The target was an ACT domain-containing protein from Pseudonocardia.

Target sequence: MTAALLPAPTAPDVPEMPDHMSVTVAVTGGLDGVQRVVTLLRGRGYPVRGLTADLADDDTGALGVRLPLTAEEAELLVARLHRLPAVLHATVG

Starting nanobody, numbered sequentially along the chain: QVQLQESGGGLVQAGGSLRLSCAASGSNFSLLTMGWYRQAPGKEREFVAAIKPNGIQVYRDSVKGRFTISRDNAKNTVYLQMNSLKPEDTAVYYCAAFFAGSFRMIKYWGQGTQVTVSS

Structure prediction before any mutation:
Amino acid sequence: MTAALLPAPTAPDVPEMPDHMSVTVAVTGGLDGVQRVVTLLRGRGYPVRGLTADLADDDTGALGVRLPLTAEEAELLVARLHRLPAVLHATVG
Amino acid sequence: QVQLQESGGGLVQAGGSLRLSCAASGSNFSLLTMGWYRQAPGKEREFVAAIKPNGIQVYRDSVKGRFTISRDNAKNTVYLQMNSLKPEDTAVYYCAAFFAGSFRMIKYWGQGTQVTVSS
Repeated sequence: MTAALLPAPTAPDVPEMPDHMSVTVAVTGGLDGVQRVVTLLRGRGYPVRGLTADLADDDTGALGVRLPLTAEEAELLVARLHRLPAVLHATVG
Repeated sequence: QVQLQESGGGLVQAGGSLRLSCAASGSNFSLLTMGWYRQAPGKEREFVAAIKPNGIQVYRDSVKGRFTISRDNAKNTVYLQMNSLKPEDTAVYYCAAFFAGSFRMIKYWGQGTQVTVSS
């Protein structure tokens, strides 16, 4: 009778993020708009894991935020973003 | 897809008023940010005003206090009330709908309506 040792788990290939959400934000004001969104994210302690910005459009840029939130928390973030003057639109996804 | 149709442009004397309308079809209008842009000859298209799904309004500084954006979700229509018009407001005015997702933003445009303000 051999004592059963649990095998070491195989290394995960991808981190498990069951509540990881993506939020897309349309911003105005170039980097100033981006800065205002980042200030909100930092000031409220959001656990941002990825951040992208595309400011090639002259007057409106796209900011992508990836973070481990529930769907309800992500909708709250969207509501908060919509209150910023620099944010024209925000959506989960 | 969304289709946008502007109306209400025309010729007006400085100090006058116009009301632009934009009828939208296709998508769920009440979930969209809707806006107005304008383009004068030889210039780049510029932001004028937007209204978010929560009703918050955003304005270019030069029109704030003179222009008012509003929406009627039952009619899938956005409006731009333009008061105290100046010759500098002369442009083609475009309605815009903002779509966002997958870290991209797409603007859908109407065909434009001409506003001409004479001195």

All structures and outcomes here were computed rather than measured, so real binding may differ.

## Mutant 1: S102N

The binder's S102, in CDR3, made backbone hydrogen bonds to target T24 and G93. The predicted effect of S102N was stronger binding. Asparagine kept both bonds, and elsewhere binder Y37 gained a hydrogen bond to target D58 while binder T33 lost one to target H89. These contacts did not clearly explain the gain. The mutant became the current lead.

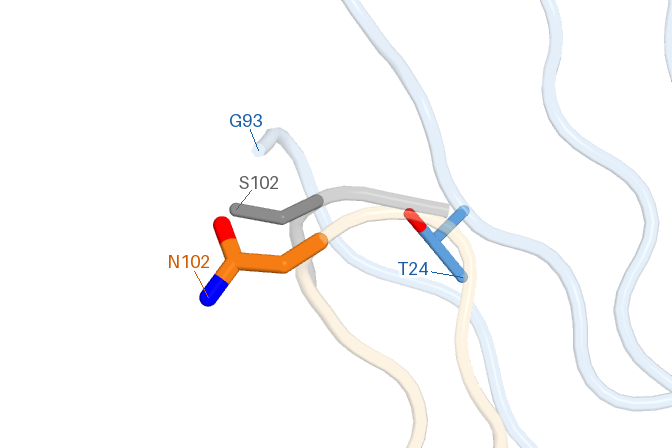
S102N beside target T24 and G93, with the old side chain gray, the new one orange and target residues blue. Only one of the repeated predictions is pictured each time, with dashes for its possible hydrogen bonds; some don't hold up in repeat predictions, and the text doesn't count them.

## Mutant 2: G101L

G101 in CDR3 only grazed target T24, T91 and G93. Here G101L kept predicted binding about steady. Leucine rested against target G93, which probably offered little surface to bury. The lead kept glycine.

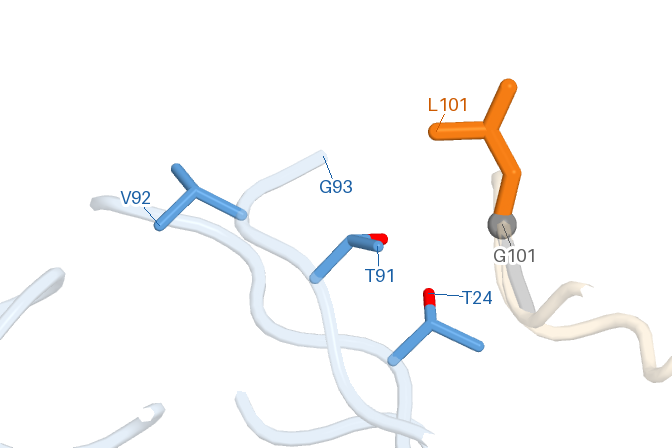
G101L with target T24, T91, V92 and G93.

## Mutant 3: F98I

F98 in CDR3 lay against target L88. When F98I was examined, predicted binding was greatly enhanced. Isoleucine still met L88, and binder L31, T33 and P53 gained contacts with target H89. A smaller, still hydrophobic side chain may have let the neighboring loops settle closer. The change joined S102N in the current lead.

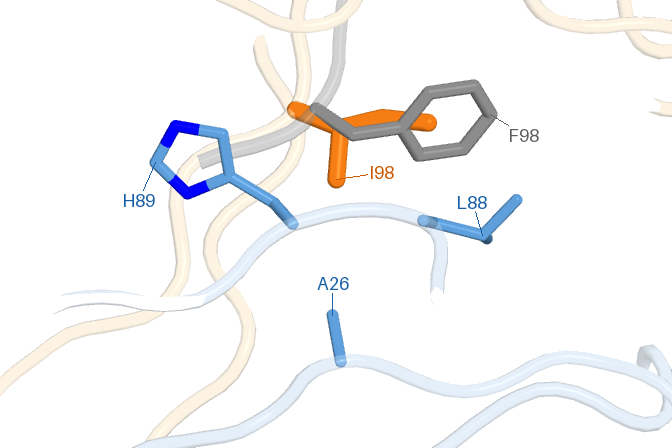
F98I with target A26, L88 and H89.

## Mutant 4: A100I

A100 in CDR3 nestled against target T24, V25, A26 and H89, with backbone hydrogen bonds to H89 and T91. The A100I mutant was expected to bind about as strongly as the current lead. Isoleucine added packing against target A90 and T91 but lost both bonds, perhaps an even trade. Alanine stayed.

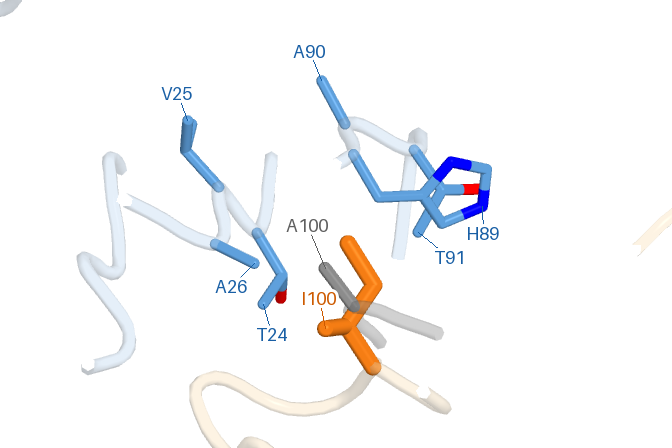
A100I with target T24 to A26 and H89 to T91.

## Mutant 5: A100H

A100H put a polar ring in place of the same alanine, against the target strands carrying T24 and H89. Modeling suggested that it loosened binding greatly versus the current lead. No reliable binding geometry emerged. Since isoleucine had been tolerated, the ring's polarity or shape was a likelier cause than bulk alone. The change was dropped.

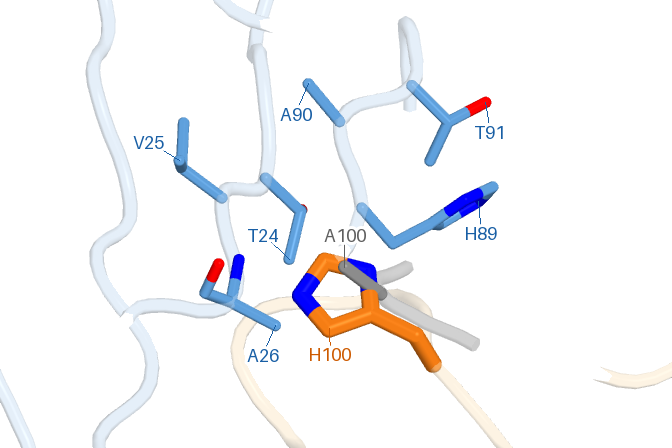
A100H with target T24 to A26 and H89 to T91.

## Mutant 6: I98H

I98H replaced the CDR3 isoleucine that touched target L88. The predicted effect was much weaker binding, and the binder could not be placed with confidence. Histidine brought back a ring and added polarity, both probably ill suited to a leucine neighbor. The lead kept I98.

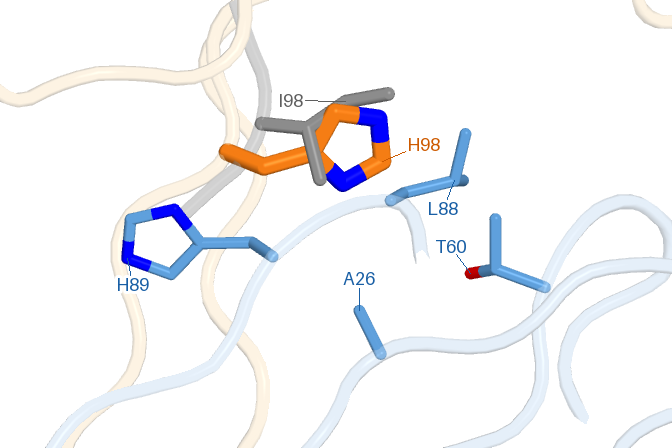
I98H with target A26, T60, L88 and H89.

## Mutant 7: K52Q

K52 in CDR2 hydrogen-bonded to the backbone of target H82, L84 and V87, and lay against H82, V87 and L88. Here K52Q lowered predicted binding sharply, leaving the complex uncertain. Lysine's charged tip can donate hydrogen bonds to several carbonyls where a helix ends, which the shorter, neutral glutamine presumably could not match. Lysine was retained.

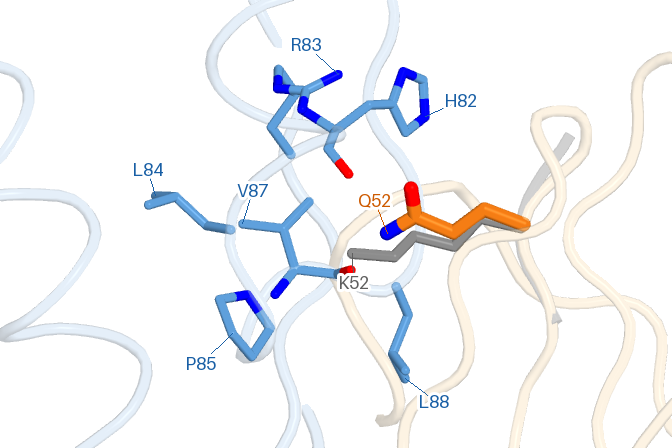
K52Q laid onto the lead's pose, with target H82 to P85, V87 and L88.

## Mutant 8: I98T

I98T placed a smaller branched residue at the CDR3 contact with target L88. This mutant was expected to bind far less strongly, and it gave no dependable pose. Threonine branches as isoleucine does, but its hydroxyl and reduced nonpolar surface probably made it a poor partner for leucine. The lead was unchanged.

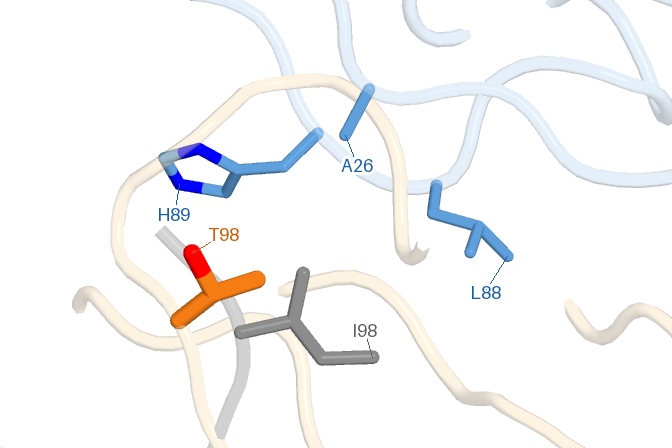
I98T laid onto the lead's pose, with target A26, L88 and H89.

## Mutant 9: P53V

P53 in CDR2 leaned on target H89. The modeled complex suggested that P53V left binding about the same as in the current lead. Valine touched target H82 instead, apparently exchanging one modest contact for another. Proline stayed.

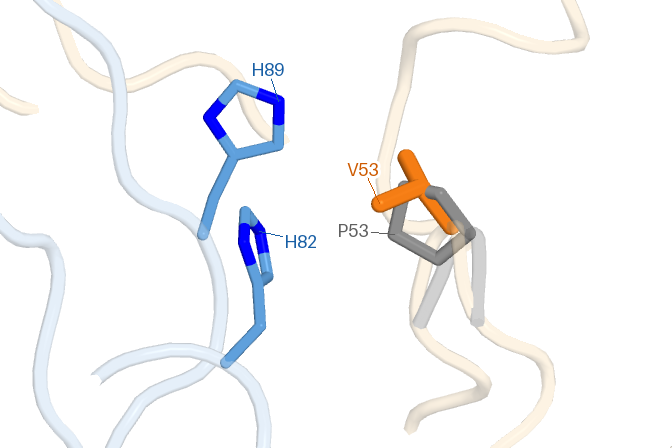
P53V with target H82 and H89.

## Mutant 10: I98N

I98N introduced an amide where the binder's isoleucine met target L88. The computed effect was far weaker binding, with no trustworthy arrangement of the two proteins. Together with histidine and threonine, asparagine suggested that this site disfavored polar side chains. It was not carried forward.

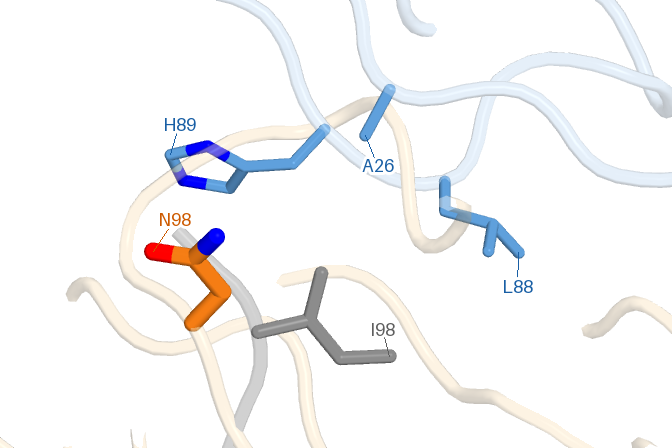
I98N laid onto the lead's pose, with target A26, L88 and H89.

## Mutant 11: M105L

M105 in CDR3 stretched across target A26, T60 and G61. Here M105L lowered predicted binding. Leucine held on to T60 and G61 but lost A26, so methionine's longer, more flexible chain probably spanned this patch better. The lead kept methionine.

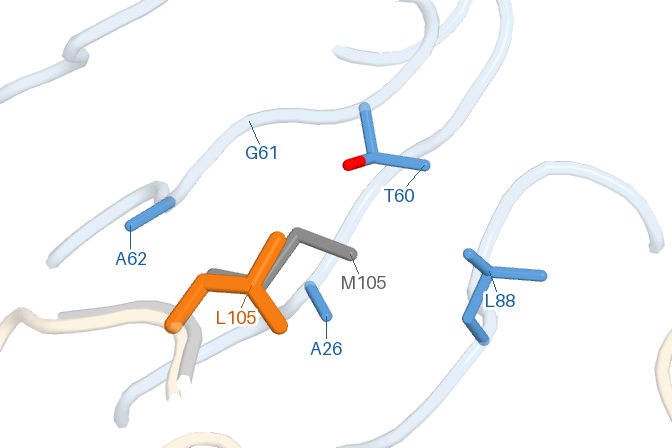
M105L with target A26, T60, G61, A62 and L88.

## Mutant 12: A100N

A100N altered the CDR3 alanine seated on target T24, V25, A26 and H89. Predicted binding was greatly diminished by it, and the binder's placement became unreliable. Asparagine is close in size to the tolerated isoleucine, so the cost of burying a polar group was a plausible cause, as with histidine. Alanine was retained.

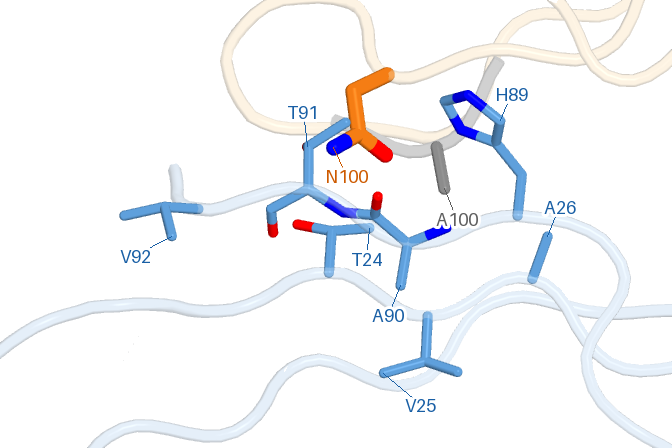
A100N laid onto the lead's pose, with target T24 to A26 and H89 to V92.

## Mutant 13: P53I

P53I exchanged the CDR2 proline touching target H89 for a larger hydrophobic residue. The mutant was predicted to bind about as strongly as the current lead. Like valine, isoleucine contacted target H82 instead, suggesting that proline's ring was dispensable. The change was not adopted.

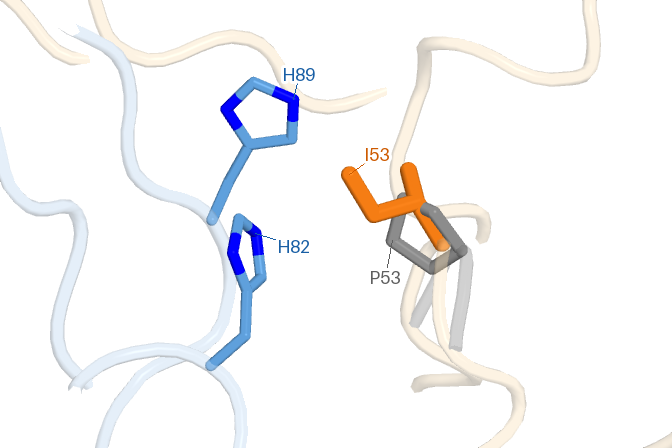
P53I with target H82 and H89.

## Mutant 14: T33S

T33 in CDR1 hydrogen-bonded to the backbone of target L88 and touched both L88 and H89. Modeling suggested that T33S loosened binding greatly versus the current lead. No convincing complex emerged. Serine retains the hydroxyl, so threonine's methyl group may have supplied packing or held that hydroxyl in position. Threonine stayed.

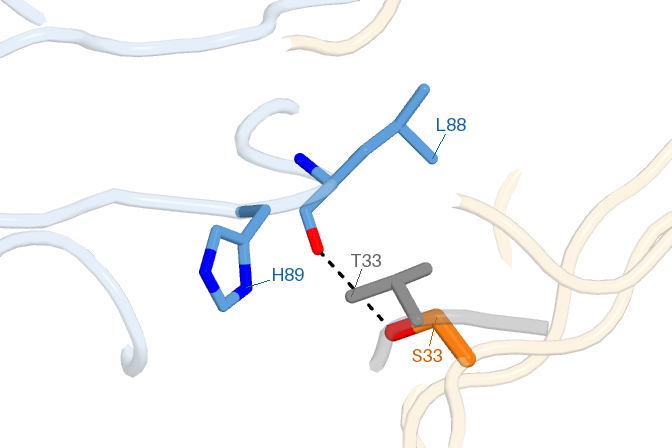
T33S with target L88 and H89.

## Mutant 15: K52A

K52A cut back the CDR2 lysine that bonded to the backbone of target H82, L84 and V87. The expected effect was much weaker binding, and the pose was uncertain. Alanine cannot make those side-chain bonds, and its result, like glutamine's, pointed to a need for lysine's reach and charge. The lead kept K52.

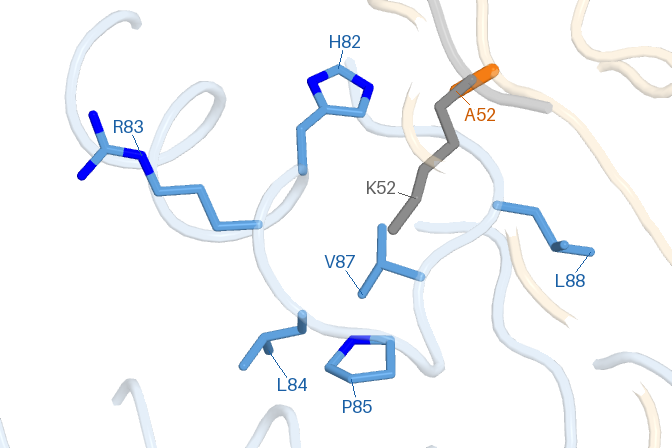
K52A laid onto the lead's pose, with target H82 to P85, V87 and L88.

## Mutant 16: V58A

V58 in CDR2 rested on target L88. Here V58A raised predicted binding. Alanine only brushed target T28, P85 and L88, but binder F47 gained a backbone hydrogen bond with target D58 and contact with T60. Binder L31, T33 and P53 lost contacts with target H89. The smaller side chain may have let the framework shift toward the target. The change was kept.

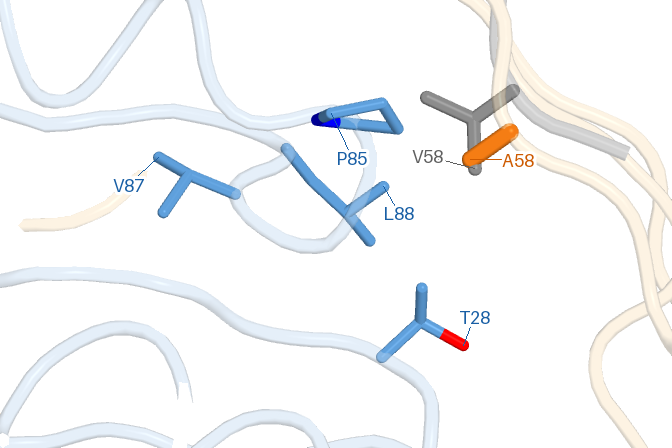
V58A with target T28, P85, V87 and L88.

## What the predictions favored

The best design overall combined S102N, F98I and V58A, and was predicted to bind far more strongly than the starting nanobody.

Final sequence: QVQLQESGGGLVQAGGSLRLSCAASGSNFSLLTMGWYRQAPGKEREFVAAIKPNGIQAYRDSVKGRFTISRDNAKNTVYLQMNSLKPEDTAVYYCAAIFAGNFRMIKYWGQGTQVTVSS

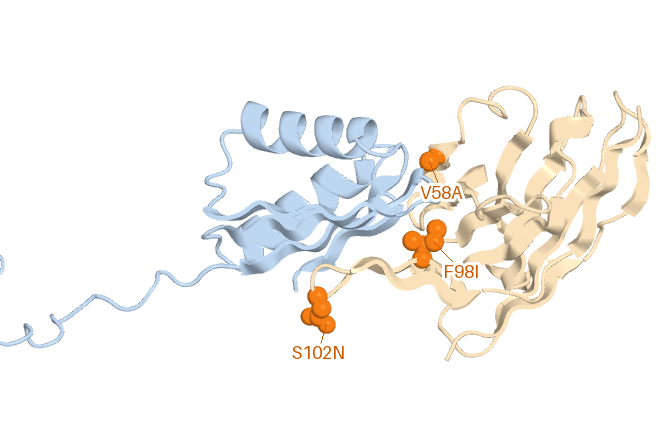
The final complex, with the target pale blue, the binder pale orange and the side chains changed by V58A, F98I and S102N as orange spheres.

The predictions favored compact nonpolar packing around target L88, with isoleucine at binder position 98, threonine at 33 and alanine rather than valine at 58. Hydrogen bonds to the target's backbone also appeared central, from binder T33 to L88 and from binder K52 to H82, L84 and V87.

Along the target's strands, CDR3 did best with a nonpolar residue at 100, asparagine rather than serine at 102, and methionine's reach at 105. Binder positions 53 and 101 accepted the hydrophobic replacements tried, without benefit. The final model also showed packing by binder Y37, F47 and F103, and salt bridges from binder R60 and K107 to target D59 and D58 respectively, though no mutant tested these.

The changes to avoid, by these predictions, were polar or aromatic residues at binder position 98, polar residues at 100, shorter neutral replacements for K52, serine at 33 and leucine at 105.